# Fitting an antibody to an acyl-CoA thioester hydrolase

The antibody covered a patch of an alphaproteobacterial acyl-CoA thioester hydrolase where a strand turned into a short loop, beside a helix near the end of the chain. That surface offered small hydrophobic side chains, exposed backbone and several arginines.

Target sequence: MAGIVYYANYLKFIERARSEWVRSLGVDQRQLKDEAGVVFAVRRIEADYLAPARFEDELTVTTALHAVTPARLVLDQTVSRADAALFQARVTLVAMDGRGAPVRLPAALRAAL

Starting antibody Fv: VH: QVQLQESGPGLVKPSETLSLTCTVSGFSEENVYFHWVRQAPGKGLEWLGVIASEGDSDYNTPFTSRLTISVDTSKNQFSLKLSSVTAADTAVYYCARVDLSYDYHWGQGTLVTVSS VL: EIVLTQSPDFQSVTPKEKVTITCRASQSVINKLHWYQQKPDQSPKLLIKHISESLSGIPSRFSGSGSGTDFTLTINSLEAEDAATYYCQQGGRLYSTFGQGTKLEIK

In silico complex, binder last:
Amino acid sequence: MAGIVYYANYLKFIERARSEWVRSLGVDQRQLKDEAGVVFAVRRIEADYLAPARFEDELTVTTALHAVTPARLVLDQTVSRADAALFQARVTLVAMDGRGAPVRLPAALRAAL
Amino acid sequence: QVQLQESGPGLVKPSETLSLTCTVSGFSEENVYFHWVRQAPGKGLEWLGVIASEGDSDYNTPFTSRLTISVDTSKNQFSLKLSSVTAADTAVYYCARVDLSYDYHWGQGTLVTVSS
Amino acid sequence: EIVLTQSPDFQSVTPKEKVTITCRASQSVINKLHWYQQKPDQSPKLLIKHISESLSGIPSRFSGSGSGTDFTLTINSLEAEDAATYYCQQGGRLYSTFGQGTKLEIK
């Protein structure tokens, strides 16, 4: 890969940003898993690869609420270099218990949105 | 302009099901949230539950076994059914609508009395 | 569960005075804290959303402030028509809790 960020790495960037976004709303994902057996799962990603990034690029990830219900959360995420968007995604998240069954979003998240 | 109006019987017998409908006039759109809130005489506001316009619902914990909220987008209506009512369920029942921009609208409220 | 505690429960007030009502949350609510006015036999009316956001049609004498767990509704230069019960609310789209209310009466 000639100094260009591999396209799957954008998914890692936005996953980190989602973890930070959820934490900023009062949700500790490790504690949620350890104590309640609940994890977030990505149900769907729709993405546009607009331009390549390079390893030395300084990237910004923005995360915005697109939609929310008691059962699911839809986020719009953009990876940018300076003012130029390189990657955009719409991500649908659900919460699941240890058996893989869907559950309501965590109470702290539902209260914060 | 959005307007909400509650309708349903004003008197319900104990152990029966309280059933109310809220009619929303003016428009319908995605990403709207419909709430039921009640207020017992001389008491504060009590949130009962919510339904998103797509049909997902959630209820306040004390009501999870008795309460059902549903939506009929073709009629611009959402409804409440509260089973096994007692005198403690006597209240003014309000419907409300909020969107993603947090524009909030309330109905006028309807008194429901639970009495033999 | 987030509990909202208002203070005072009741206040007898004189027109043109400044009135403050406080709301304390049992845990941080970030910016999802709102204020309502309810007059007798009327539905609640939203006064302030997201702590301090002004709304069209609400007199400028109403303002909100606070952060974290401590919030205040202020009425600058009270008017007789402001006699009502005031509620703070947390949440709003998917979940809602209300304070117990603060009743203002005119002396």

All structures and binding outcomes here were computed predictions, not measurements. HC and LC mark the antibody's heavy and light chains, each numbered sequentially rather than by an antibody scheme. Every design was built on and compared with the best so far, called the reference.

## HC Glu30Lys + LC Lys32Arg

HC Glu30 had no stable contact, while LC Lys32 rested against target Ala112 and Leu113. The predicted effect on binding was a probable wash, so the reference stayed. HC Lys30 found no partner either. LC Arg32 hydrogen-bonded to the backbone of target Ala112 but left Leu113, perhaps an even trade.

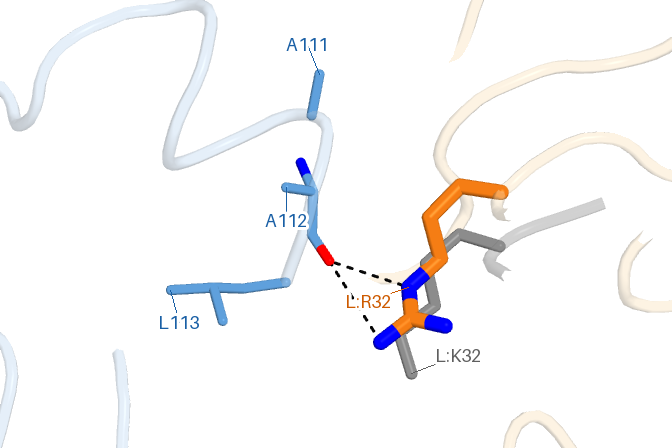
LC Lys32Arg, with the old side chain gray, the new one orange, and target Ala111, Ala112 and Leu113 blue. These views use one predicted model apiece and draw its polar contacts as dashes; some don't hold up in repeat predictions, and the text doesn't count them.

## HC Tyr33Phe + LC Leu94Tyr

HC Tyr33 touched target Val68 and hydrogen-bonded to its backbone, while LC Leu94 lay across target Val68, Thr69 and Pro70. The replacements seemed to leave predicted affinity far lower, and were dropped. No reliable binding position emerged. Phenylalanine lacks the hydroxyl for that bond, and tyrosine may have crowded the leucine's site.

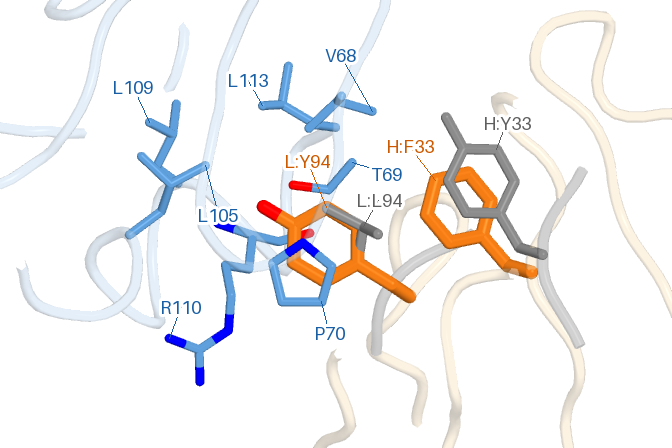
LC Leu94Tyr + HC Tyr33Phe near target Val68, Thr69 and Pro70.

## HC Tyr33Asn + HC Asp58Tyr

HC Tyr33 held the backbone of target Val68. HC Asp58 touched target Pro70 and formed salt bridges with Arg104 and Arg110. The resulting binder was predicted to grip more firmly and became the reference.

HC Asn33 kept the backbone bond with a smaller side chain. HC Tyr58 lay against target Pro70 and both arginines, hydrogen-bonding to Arg110, and HC Asp56 gained a bond to the backbone of target Ala71. Aromatic rings can sit well against proline and arginine, which may have outweighed the lost salt bridges, though neither replacement was tested alone.

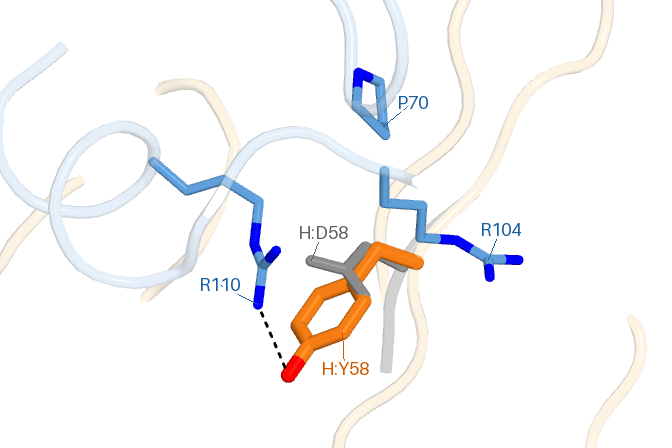
HC Asp58Tyr with target Pro70, Arg104 and Arg110.

## HC Asp56Tyr + LC Leu94Ala

HC Asp56 hydrogen-bonded to target Thr69 and Ala71, and LC Leu94 covered target Val68 through Pro70, plus Arg110. The prediction was a probable large impairment, and the reference held. The complex could not be modelled reliably. Lost polar bonds, a hollow left by alanine, or both could have been responsible.

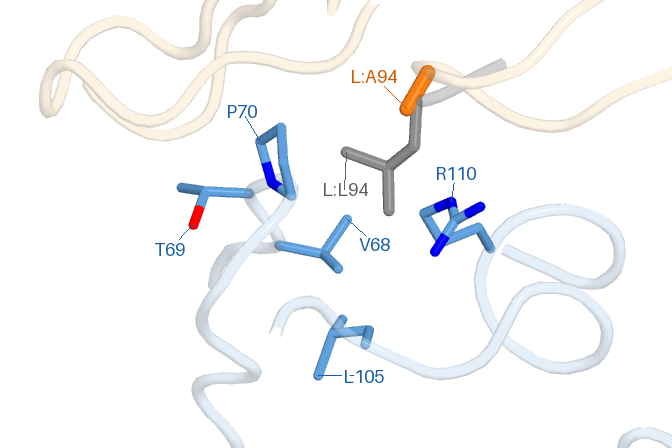
LC Leu94Ala laid onto the reference pose, near target Val68, Thr69, Pro70 and Arg110.

## HC Tyr102Ser + LC Arg93Trp

Both old residues met target Leu113, HC Tyr102 through a hydrogen bond to its backbone. Computed affinity appeared to end up lower, so neither replacement was kept. LC Trp93 spread over target Leu65, Val68 and Leu113, but HC Ser102 made no lasting contact. The added hydrophobic coverage may not have repaid the missing bond.

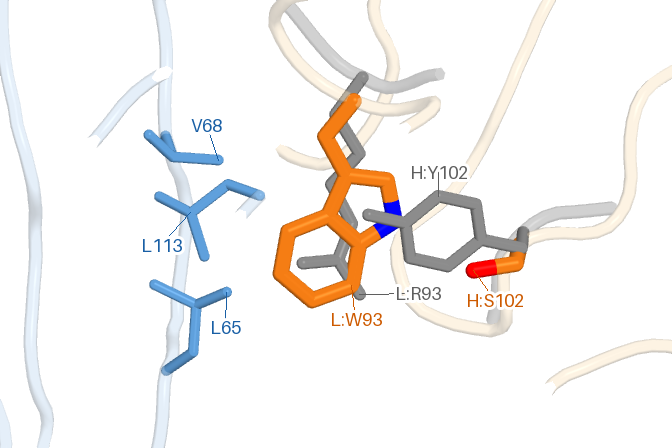
LC Arg93Trp + HC Tyr102Ser with target Leu65, Val68 and Leu113.

## HC Asn33Tyr + LC Ile30Gly

HC Asn33 bonded to the backbone of target Val68, and LC Ile30 touched target Gly26 and Ala112. This binder was expected to grip far less firmly and was set aside. Its placement was uncertain. Tyrosine had fitted in the starting design, so the trouble may have been glycine's missing side chain, or tyrosine combined with HC Tyr58.

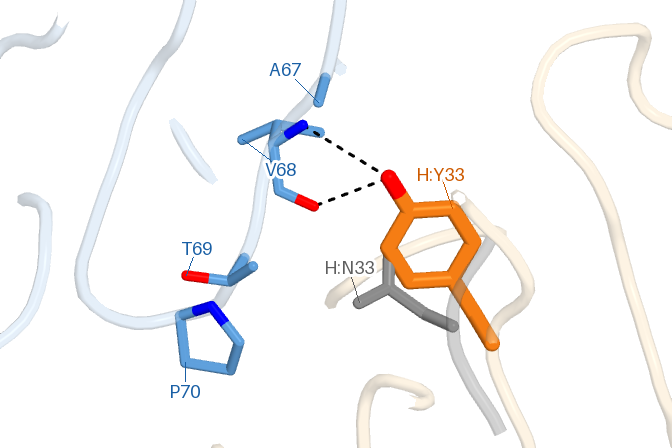
HC Asn33Tyr beside target Ala67 through Pro70.

## HC Asp56Met + HC Ser57Ile

HC Asp56 bonded to target Thr69 and Ala71, while the backbone of HC Ser57 bonded to target Arg104. A severe impairment was the probable result for modelled binding, and the reference stood. No dependable arrangement appeared, plausibly because methionine could not reproduce aspartate's hydrogen bonds or branched isoleucine strained the antibody loop.

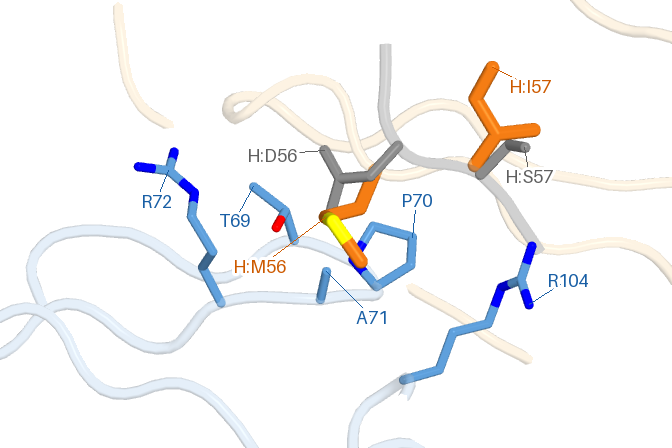
HC Asp56Met + HC Ser57Ile laid onto the reference pose, near target Thr69, Ala71 and Arg104.

## HC Asp56Leu + HC Tyr58Arg

HC Asp56 and HC Tyr58 together engaged target Thr69 through Ala71, Arg104 and Arg110. Replacing them seemed to lower predicted affinity, and the design was dropped. The antibody bound in a different pose, with HC Leu56 on target Ala108 and HC Arg58 bonded to the backbone of target Gly26. Lost hydrogen bonds and repulsion from the target's arginines may have displaced it.

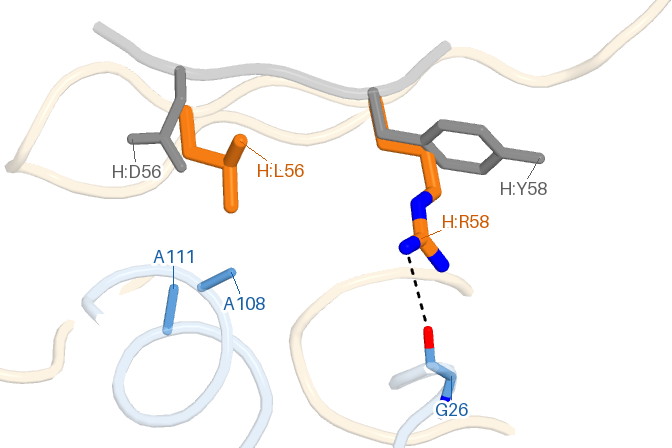
HC Asp56Leu + HC Tyr58Arg, with the old binder laid onto the new pose, near target Gly26, Ala108 and Ala111.

## HC Asp56Gln + HC Tyr102Phe

HC Asp56 bonded to target Thr69 and Ala71, and HC Tyr102 to the backbone of target Leu113. The modelled grip was far weaker, so the reference remained. The antibody had no clear position. Glutamine is longer than aspartate and uncharged, and phenylalanine has no hydroxyl, so either site could have suffered.

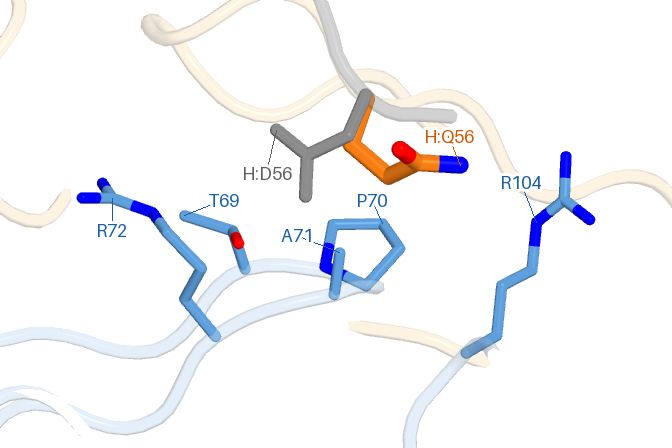
HC Asp56Gln laid onto the reference pose, near target Thr69 through Arg72.

## HC Glu30Ser + LC Asn31Asp

In this reference, HC Glu30 hydrogen-bonded to target His66, while LC Asn31 had no regular partner. The prediction was a probable wash, and nothing was carried forward. HC Ser30 only grazed target His66 and Ala67, LC Asp31 stayed unengaged, and HC Glu54 lost its salt bridge to target Arg72. Those polar contacts apparently contributed little.

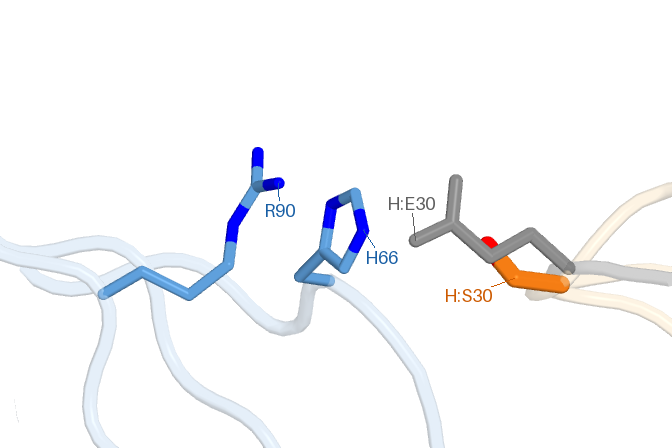
HC Glu30Ser with target His66 and Arg90.

## HC Glu30Asp + LC Leu94Ile

HC Glu30 met target His66, and LC Leu94 sat against target Val68 through Pro70, plus Arg110. These replacements appeared to leave computed affinity much lower and were discarded. No trustworthy complex resulted. Since HC position 30 had tolerated serine, isoleucine's different branching was the likelier cause, though it was not isolated.

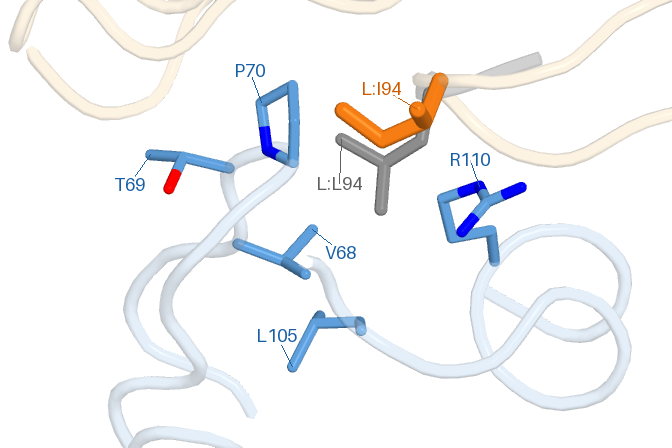
LC Leu94Ile laid onto the reference pose, near target Val68, Thr69, Pro70 and Arg110.

## LC Ile30Leu + LC Arg93Pro

LC Ile30 touched target Gly26 and Ala112, and LC Arg93 leaned on target Leu113. The pair yielded a binder predicted to grip far more firmly, which became the reference.

LC Pro93 settled against target Val68, while LC Leu30 merely brushed target Ala112. The contacts alone did not explain so large a gain. Proline may have stiffened the loop carrying LC Leu94 and LC Tyr95, and shedding a positive charge may have suited an arginine-rich surface. The leucine could also have contributed.

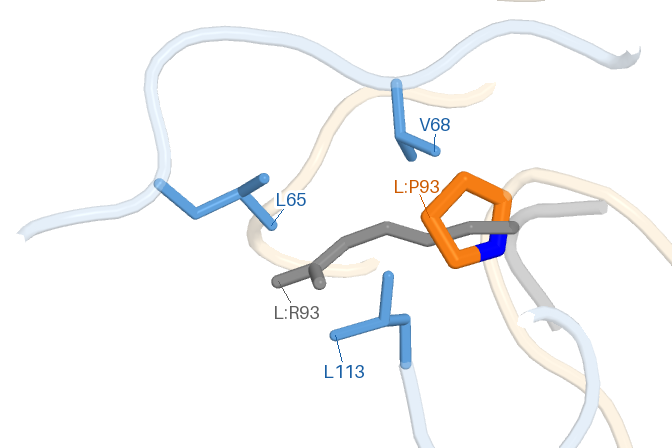
LC Arg93Pro with target Leu65, Val68 and Leu113.

## HC Asn33Tyr + HC Tyr58Asp

HC Asn33 held the backbone of target Val68, and HC Tyr58 lay against target Pro70 and Arg110. Restoring the starting residues meant a probable large impairment in predicted binding, so the reference was kept. HC Tyr33 still bonded to target Val68 and HC Asp58 formed a salt bridge with target Arg110, but HC Asp56 lost target Ala71. This suggested that the asparagine and tyrosine pair worked partly by positioning HC Asp56.

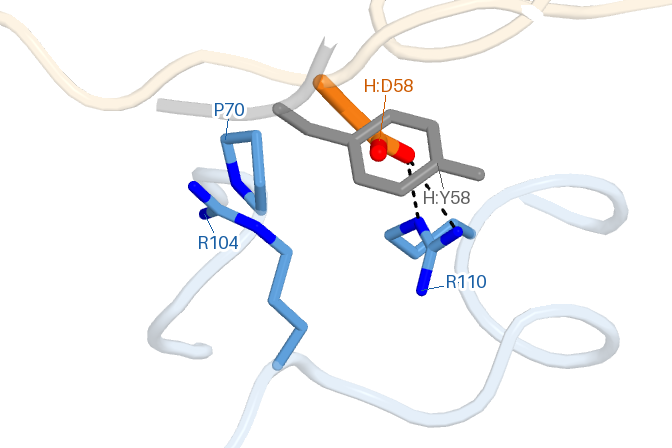
HC Tyr58Asp with target Pro70, Arg104 and Arg110.

## LC Lys32Tyr + LC Tyr95Ile

LC Lys32 touched target Leu113, while LC Tyr95 rested on target Arg110 and Ala111, bonding to the latter's backbone. Predicted affinity seemed to fall sharply, and the design was dropped. LC Tyr32 touched target Ala112 instead, and LC Ile95 reached only target Arg110. A looser hold on the helix was a likely reason.

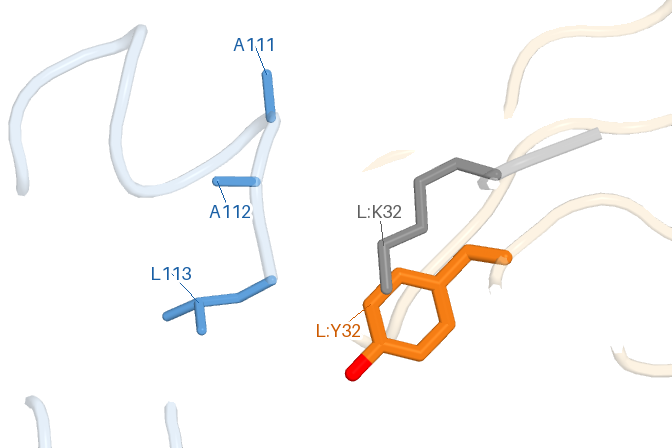
LC Lys32Tyr with target Ala111, Ala112 and Leu113.

## HC Asp56Lys + HC Ser57Trp

HC Asp56 bonded to target Thr69 and Ala71, and HC Ser57 to target Arg104. The binder was expected to hold far less firmly than the reference, which stayed. It could not be placed convincingly. Lysine reversed the charge near target Arg72 and Arg104, and tryptophan added bulk, either of which might have disrupted the fit.

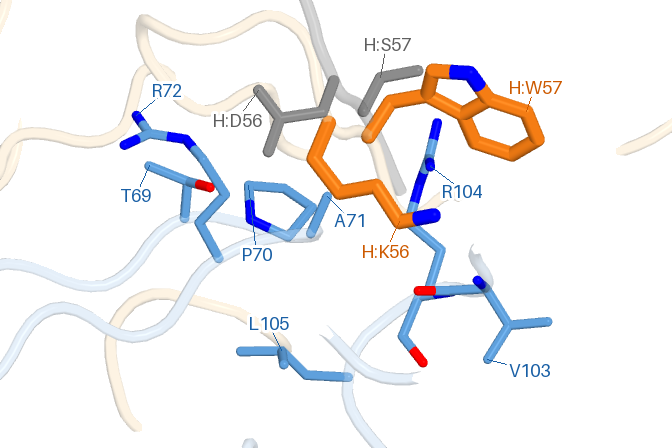
HC Asp56Lys + HC Ser57Trp laid onto the reference pose, near target Thr69, Ala71, Arg72 and Arg104.

## HC Ser57Ile + LC Lys32Met

HC Ser57 bonded through its backbone to target Arg104, and LC Lys32 touched target Leu113. The computed outcome was a probable heavy impairment, and neither replacement was retained. The binding geometry was unresolved. Isoleucine may have distorted its loop, or methionine may have lacked a useful charge that lysine and arginine shared.

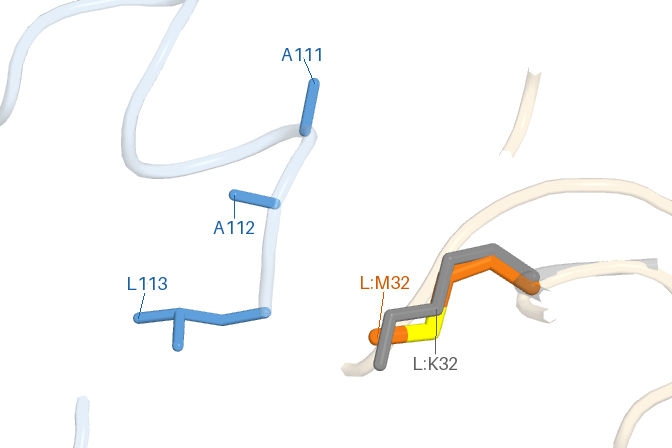
LC Lys32Met laid onto the reference pose, near target Ala111, Ala112 and Leu113.

## HC Tyr33Asn + HC Asp58Tyr + LC Ile30Leu + LC Arg93Pro

The best design carried these four replacements. It had a confidently modelled interface and was predicted to bind far better than the start.

Final sequence: VH: QVQLQESGPGLVKPSETLSLTCTVSGFSEENVNFHWVRQAPGKGLEWLGVIASEGDSYYNTPFTSRLTISVDTSKNQFSLKLSSVTAADTAVYYCARVDLSYDYHWGQGTLVTVSS VL: EIVLTQSPDFQSVTPKEKVTITCRASQSVLNKLHWYQQKPDQSPKLLIKHISESLSGIPSRFSGSGSGTDFTLTINSLEAEDAATYYCQQGGPLYSTFGQGTKLEIK

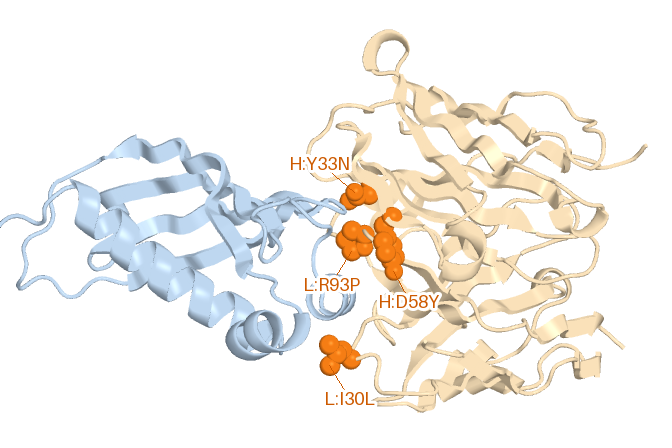
The whole final complex, with the target pale blue, the binder pale orange and side chains that differ from the start as orange spheres.

## What the target wanted

The predictions favored a close fit around target Val68 through Ala71. That meant short hydrogen-bonding side chains at HC Asn33 and HC Asp56, an aromatic ring at HC Tyr58 spanning target Pro70 and Arg110, and leucine's particular shape at LC Leu94. They also favored rigid LC Pro93 paired with LC Leu30, small HC Ser57, LC Tyr95 against the helix, a positive side chain at LC position 32, and retaining HC Tyr102. HC position 30 and LC position 31 looked more forgiving.

The predictions argued against replacing HC Asp56, reshaping LC Leu94, enlarging HC Ser57 or bringing positive charge toward the target's arginines. Because replacements always came in pairs, each single-position preference remained an inference.